Engineer: The target is a DUF2314 domain-containing protein from Aeromonas: MKPYKLTNAEEKAAAFPNTFKLPDAEARASLGPGIYAKLGFEPCIENCPTERMWVLVLNRLEGQPYLYEGILKNDPEFFPPEMLSCYDVVHFSPEHILDILRP

The starting design is a 94-residue minibinder: MLEVINKIMDTLKAVFDKSGGKKVKKLFNDMAGLEDIKELVQEEASIDKIIKATKSILKMYKKRYKKTGDPDIKVIVNILKFLLKYFKEEKKKQ

Modelled complex:
């Protein structure tokens, strides 16, 4: 069981349409290696807040359930290191992407 | 409120990313507290919740500055002090 769930960014944008804006669906579906994606990490820990952190995309995946494989590029503030640490592998899909950074 | 924090964060990202991305982990770590505050504003949290979160984040960054002496963290401490004052003034308008 993963120590977190990823925020569904599409659902957030639907819930808060005036303030919560995402990159285009096409942009979120076309990431490749070397691009950074911002994700919301919702801890499966009681009373622990969601952290928005960046993932470096390493691969597109051909199969389900996720389109992308990347590595975490933040040091989590609220996760114990044994649960989630910088450089841990993160799998995600376009609906999870809050923002994109193209270096 | 969202426009103010977006402008601040965009400016900081441009200033902090002087190394062409070589210190990207540091950039992301430094900006994390502002990302958390922005999320609360985006999700239309109450002004009281935003103020409480900003106070907590400010305390955390002050500790980080005391430990590291990092001038980038000092800049963020000053920005958090500004945001706290700004949010308190916004509360008075409500």
């Amino acid at each position: 069981m993963k120590p977190y769930k990823l925020t569904n960014a599409e659902e957030k944008a639907a819930a808060f349409p005036n303030t919560f804006k995402l990159p285009d669906a096409e942009a979120r579906a076309s990431l490749g290696p070397g691009i950074y994606a911002k994700l919301g990490f919702e801890p499966c820990i009681e009373n622990c807040p969601t952290e928005r952190m960046w993932v470096l995309v390493l691969n597109r995946l051909e199969g389900q359930p996720y389109l992308y494989e990347g590595i975490l590029k933040n040091d989590p503030e609220f996760f114990p290191p044994e649960m989630l640490s910088c450089y841990d592998v993160v799998h995600f899909s376009p609906e999870h992407i809050l923002d994109i950074l193209r270096p | 409120m969202l426009e103010v924090i977006n402008k601040i964060m965009d400016t900081l990202k441009a200033v902090f990313d002087k190394s062409g991305g070589k210190k990207v982990k540091k950039l992301f770590n430094d900006m994390a507290g502002l990302e958390d505050i922005k999320e609360l504003v985006q999700e239309e949290a109450s002004i009281d919740k935003i103020i409480k979160a900003t106070k907590s984040i400010l305390k955390m960054y002050k500790k980080r500055y005391k430990k590291t002496g990092d001038p980038d963290i000092k800049v963020i401490v000053n920005i958090l002090k500004f945001l706290l004052k700004y949010f308190k003034e916004e509360k008075k308008k409500q």

How does it sit?

Analyst: Every structure and effect described here comes from computational prediction, not measurement. The binder docks mainly through helix 2. Its Phe28 nestles against target Tyr36, Trp54, Lys73 and Leu101, while its Lys25 and Asn29 hold target Asp75. Further along, binder Glu35, Glu39 and Glu43 form salt bridges with target Lys38, Arg52 and Lys12, respectively. Each round is compared with the template, the best design so far.

Engineer: Is the D17A, V24R variant predicted to bind more strongly?

Analyst: Yes, it appears to, and it becomes the template. Binder Arg24 keeps valine's contact with target Tyr36 and also reaches Pro103. Binder position 17 has no stable contact either way, but nearby Lys13 gains a salt bridge to target Asp99. Either substitution could be responsible.

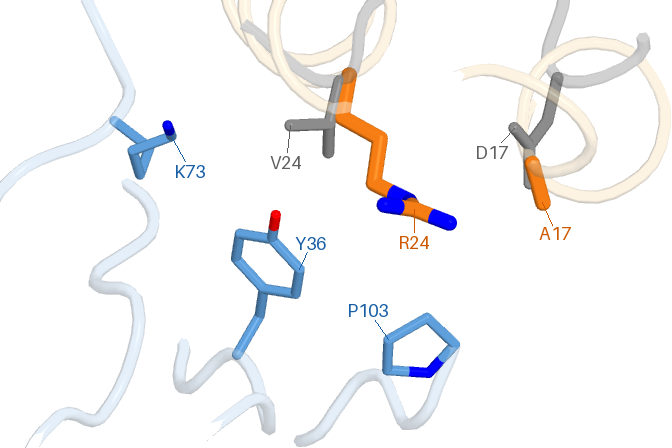
V24R and D17A with target Tyr36, Lys73 and Pro103; old side chains are gray, new ones orange and target residues blue. Each close-up shows one of several predicted models, with close polar atoms joined by dashes; only those that persist from model to model count as bonds in the text.

Engineer: Claim: the N29R variant and the template are predicted to bind about equally. True or false?

Analyst: False; the variant is expected to bind worse. Binder Asn29 hydrogen-bonds to both the backbone and side chain of target Asp75, whereas arginine only grazes that loop. A close fit seems to matter more here than opposite charge.

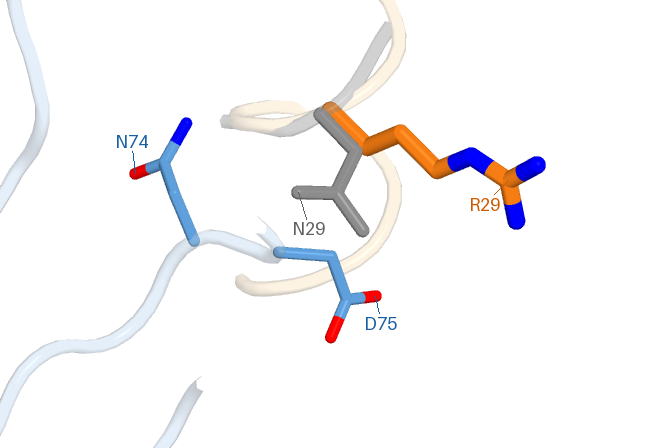
N29R with target Asn74 and Asp75.

Engineer: What do K25F and F28E do to predicted affinity?

Analyst: They lower it sharply, leaving no reliable pose. Binder Lys25 pairs with target Asp75 in the template, and binder Phe28 covers a largely hydrophobic patch. Removing the first charge and putting an acid on that patch could both hurt.

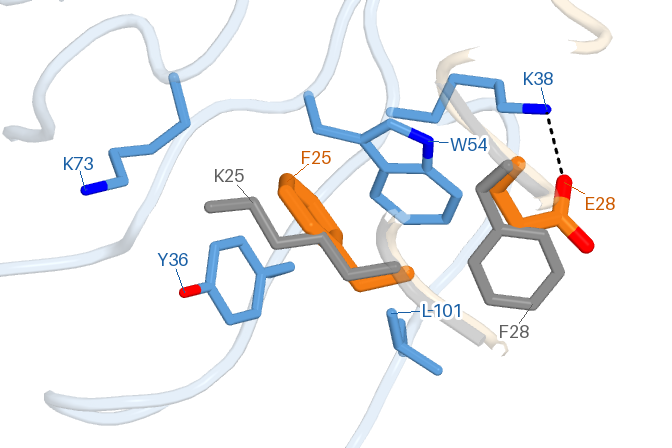
K25F and F28E, with the old binder laid onto the new pose, near target Tyr36, Trp54 and Leu101.

Engineer: Can you tell me whether F28D alone damages the interface?

Analyst: Yes, predicted binding suffers badly, and the binder's placement becomes uncertain. This isolates binder position 28: a short, charged side chain probably cannot replace the ring against target Tyr36 and Trp54.

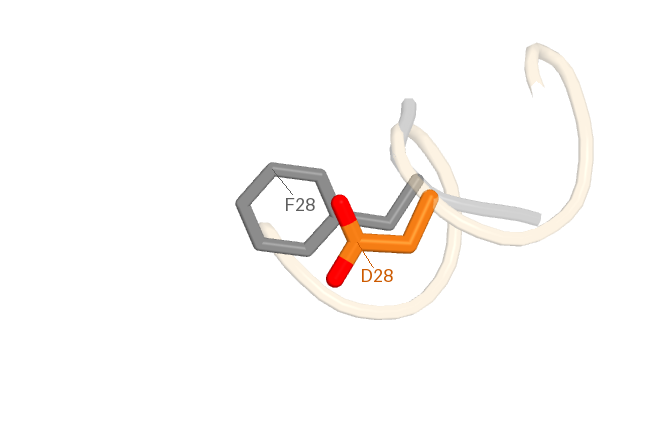
F28D, with the old binder laid onto the new pose.

Engineer: Claim: R24D with F28G makes a better predicted binder. Agree or disagree?

Analyst: Disagree; it is modelled as far worse, with no dependable docking. Glycine removes the binder's Phe28 ring entirely, and aspartate lacks the reach that brings its Arg24 to target Pro103. Their separate costs are unknown.

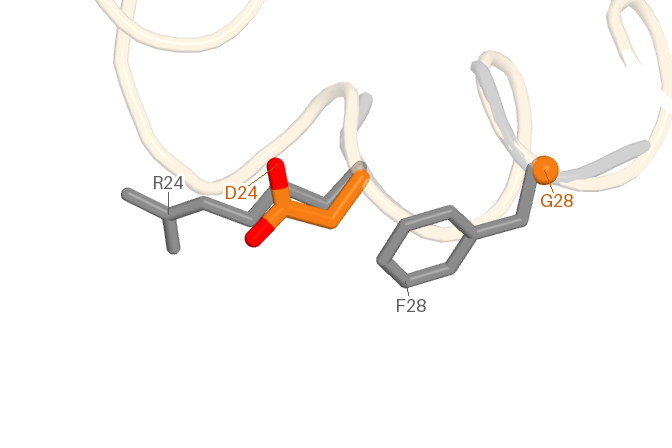
R24D and F28G, with the old binder overlaid on the new pose.

Engineer: Is the F28M, E35D variant predicted to bind more strongly?

Analyst: No, it appears comparable, so the template stays. Binder Met28 retains target Tyr36 and Trp54 but loses Lys73 and Leu101. Binder Asp35 bridges to target Arg52 as well as Lys38. A flexible hydrophobic side chain may partly replace the ring, though the added bridge could mask a loss.

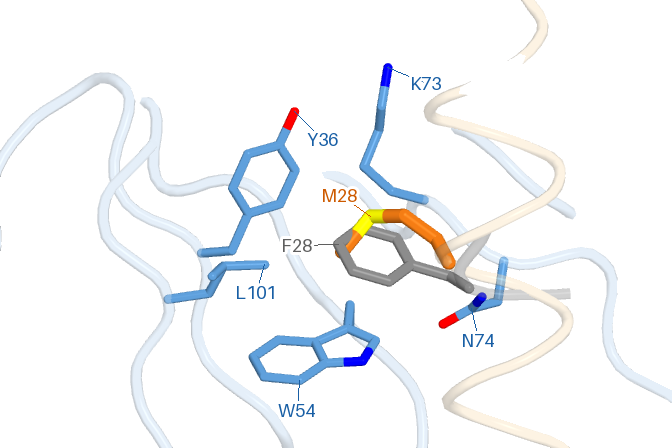
F28M with target Tyr36, Trp54, Lys73 and Leu101.

Engineer: True or false: F28I with N29W leaves computed binding about equal?

Analyst: False; computed binding is much worse, and no trustworthy pose emerges. Branched isoleucine may fit poorly where the binder's flat ring lies, and tryptophan is unlikely to reproduce asparagine's hydrogen bonds to target Asp75.

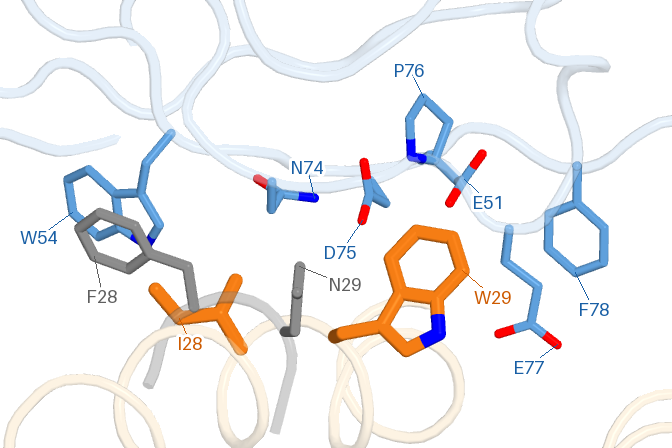
F28I and N29W with target Trp54, Asn74 and Asp75.

Engineer: What does F28I do to affinity when paired with N29H?

Analyst: The pair greatly lowers predicted affinity, again without a settled pose. Isoleucine is the common factor, but both rounds also remove binder Asn29, so it cannot take the blame alone.

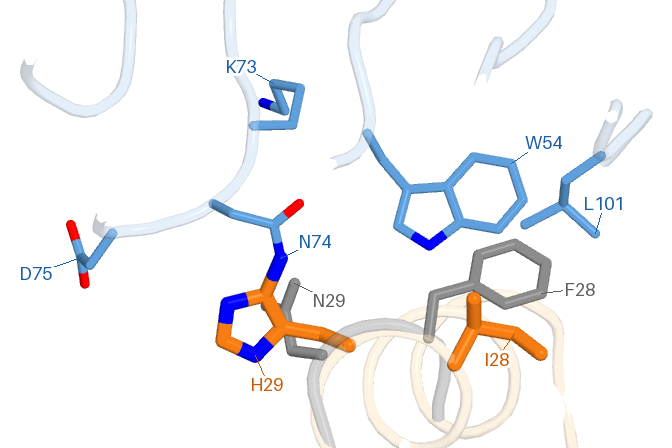
F28I and N29H, with the old binder laid onto the new pose, near target Trp54, Asp75 and Leu101.

Engineer: Would K13Y with E35R damage the interface?

Analyst: Yes, binding is expected to suffer heavily, and the docking is unresolved. Both substitutions remove salt-bridge partners: binder Lys13 for target Asp99, and binder Glu35 for target Lys38. Arginine might also repel that target lysine.

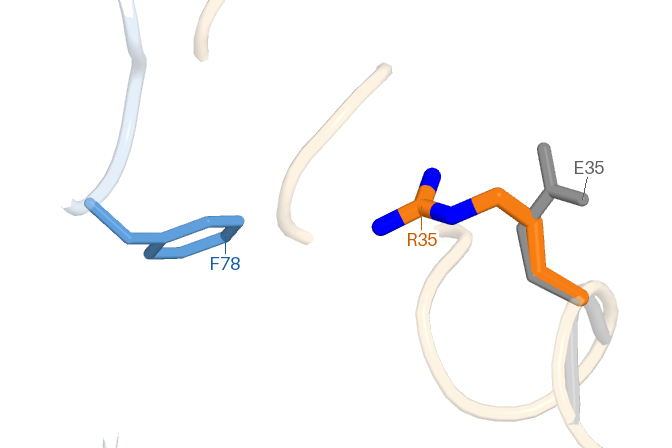
E35R, with the old binder overlaid on the new pose, near target Phe78.

Engineer: Claim: E39G improves predicted binding. Agree or disagree?

Analyst: Agree, it is modelled to bind better and becomes the template. Binder Gly39 gives up glutamate's packing against target Arg52. However, binder Asp36 gains a hydrogen bond to that arginine's backbone, binder Glu44 gains one to target Thr19, and binder Glu43 packs against target Lys12. Removing the side chain may let its neighbours settle closer.

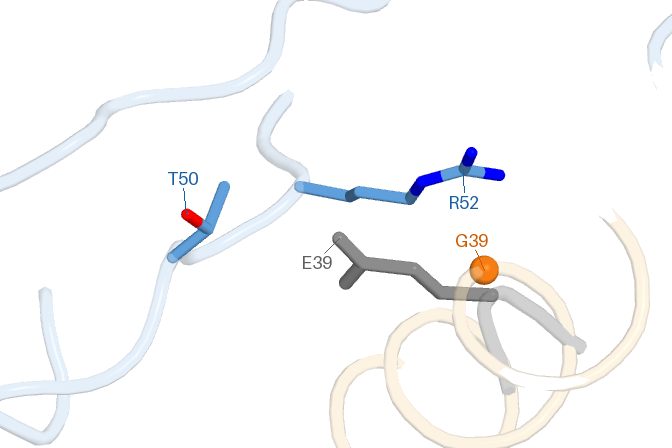
E39G with target Thr50 and Arg52.

Engineer: Is M60R predicted to strengthen binding?

Analyst: No, it appears comparable and is not kept. Binder Met60 rests against target Glu77; arginine forms a salt bridge there and touches target Phe78. The cost of taking water away from the charges may offset the gain.

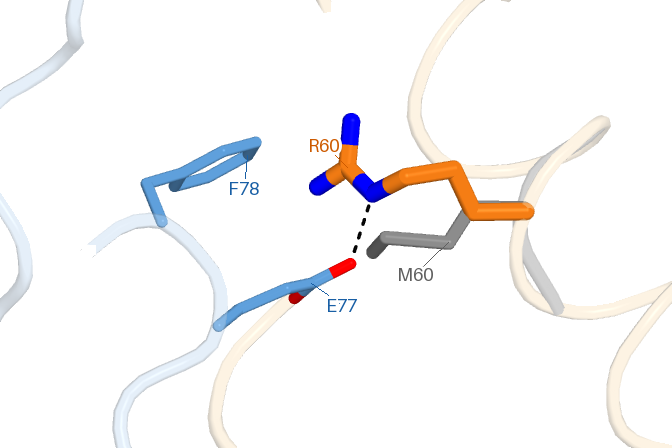
M60R with target Glu77 and Phe78.

Engineer: Claim: L2V with D36Y roughly matches the template in predicted binding. True or false?

Analyst: False; it is predicted to bind far better, and both substitutions carry forward. Binder Val2 touches target Thr19, as leucine does. Binder Tyr36 trades aspartate's hydrogen bond for packing against target Pro49, a surface that suits aromatic rings. Binder Lys13 also regains its bridge to target Asp99, lost with E39G, and hydrogen-bonds to the backbone of target Ile100. Neither substitution is tested alone.

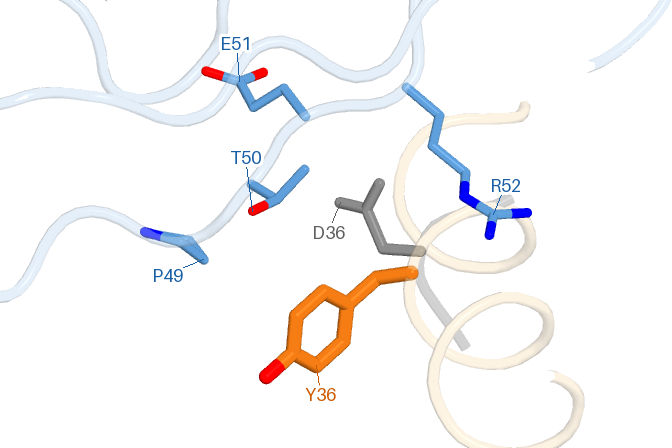
D36Y with target Pro49, Thr50, Glu51 and Arg52.

Engineer: What does E43L do to affinity?

Analyst: It lowers computed affinity steeply. Binder Leu43 still lies against target Lys12, Phe16 and Phe20, but the salt bridge to that lysine disappears, along with some packing elsewhere. The charge seems to supply something that bulk cannot.

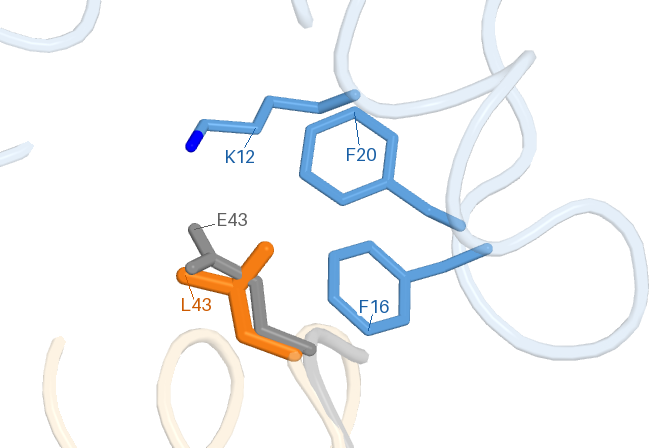
E43L with target Lys12, Phe16 and Phe20.

Engineer: Can you tell me whether F16P with N78D harms the interface?

Analyst: Yes, modelled binding suffers. Binder Phe16 only brushes target Trp54 and Leu101, and proline makes no lasting contact. Neither does binder position 78, before or after. Binder Lys13 loses packing and its hydrogen bond to target Ile100, perhaps because proline distorts helix 1, though N78D may contribute.

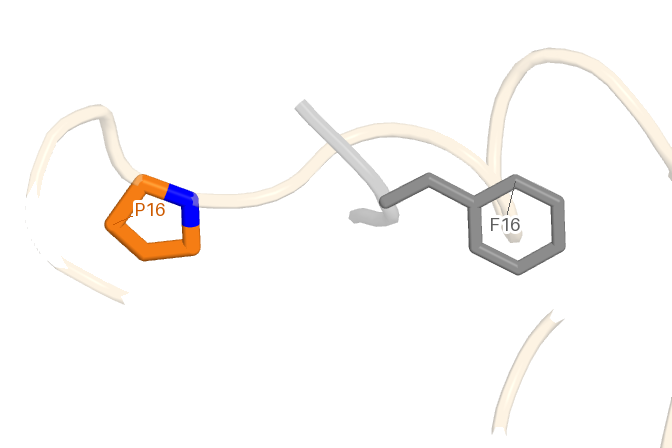
F16P, with the old binder laid onto the new pose.

Engineer: Agree or disagree: N29T makes a better predicted binder?

Analyst: Disagree; the prediction is about equal, so asparagine stays. Binder Thr29 loses the hydrogen bond to the side chain of target Asp75 but keeps the packing and the backbone bond. Arginine keeps neither, suggesting that these are the contacts that count.

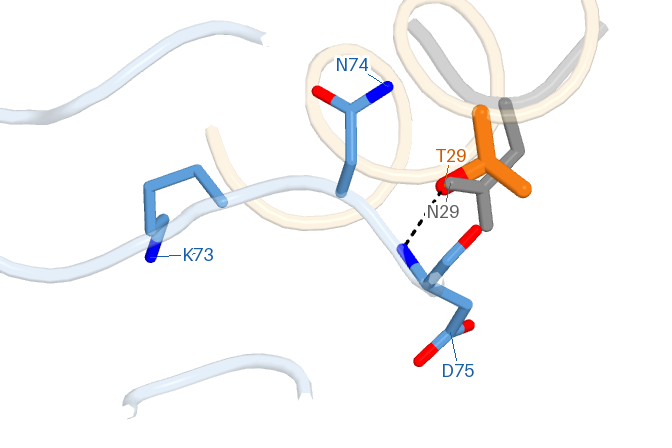
N29T with target Lys73, Asn74 and Asp75.

Engineer: Is the F16A variant predicted to bind more strongly?

Analyst: Yes, it appears to, and it becomes the template. Binder Ala16 hardly reaches target Leu101, but binder Lys13 now packs against target Trp54, and binder Ala17 against target Leu101. Alanine probably clears room while preserving the helix, which proline would not.

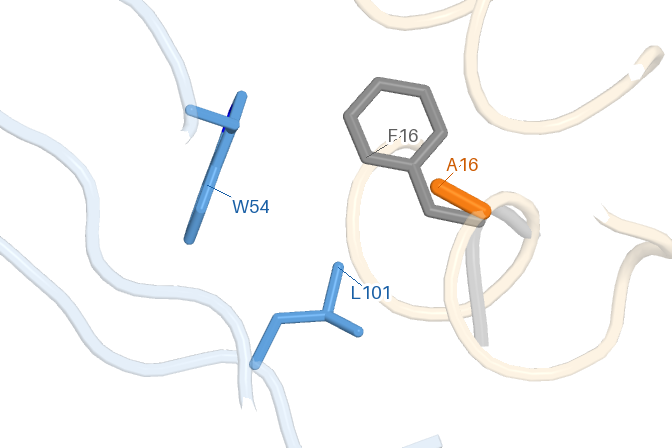
F16A with target Trp54 and Leu101.

Engineer: Claim: K25L leaves expected binding about the same. True or false?

Analyst: True, the two are predicted to bind about equally, and lysine stays. Binder Leu25 loses the salt bridge to target Asp75, keeps target Cys86 and adds target Lys73. Packing may compensate for the lost charge pair.

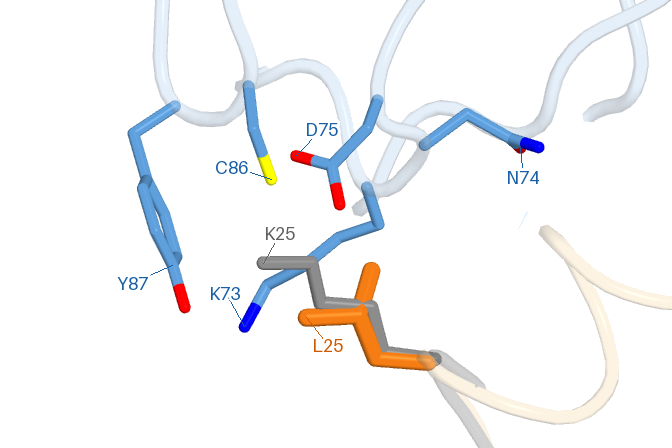
K25L with target Lys73, Asp75 and Cys86.

Engineer: Which design ranks highest overall?

Analyst: The one carrying L2V, F16A, D17A, V24R, D36Y and E39G. It has a confidently modelled interface and is predicted to bind far better than the start: MVEVINKIMDTLKAVAAKSGGKKRKKLFNDMAGLEYIKGLVQEEASIDKIIKATKSILKMYKKRYKKTGDPDIKVIVNILKFLLKYFKEEKKKQ

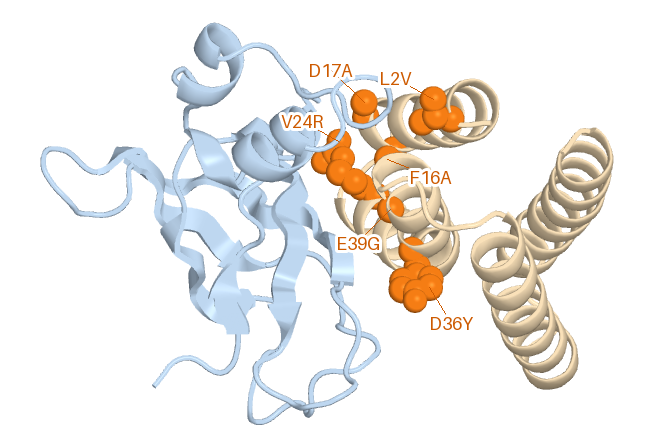
The final complex, with the target pale blue, the binder pale orange and side chains that differ from the start as orange spheres.

Engineer: What does this target want from a binder?

Analyst: The predictions favor a helix 2 with phenylalanine at 28 against target Tyr36 and Trp54, although methionine is tolerated alongside E35D. They favor a small hydrogen-bonding residue at binder position 29 for target Asp75, glutamate at 43 for target Lys12, and probably an acid at 35 for target Lys38. Small residues at binder positions 16 and 39 seem to help their neighbours engage, including binder Lys13 at target Asp99. Binder Arg24 and Tyr36 add packing, though each comes with a second substitution, and binder positions 25 and 60 accept either the hydrophobic or the positive residue tried.

On the binder, the predictions argue against an acid at 28, arginine at 29 and leucine at 43. With less certainty, because they come in pairs, they also disfavor glycine or isoleucine at 28, rings at 29, a positive charge at 35 and proline at 16.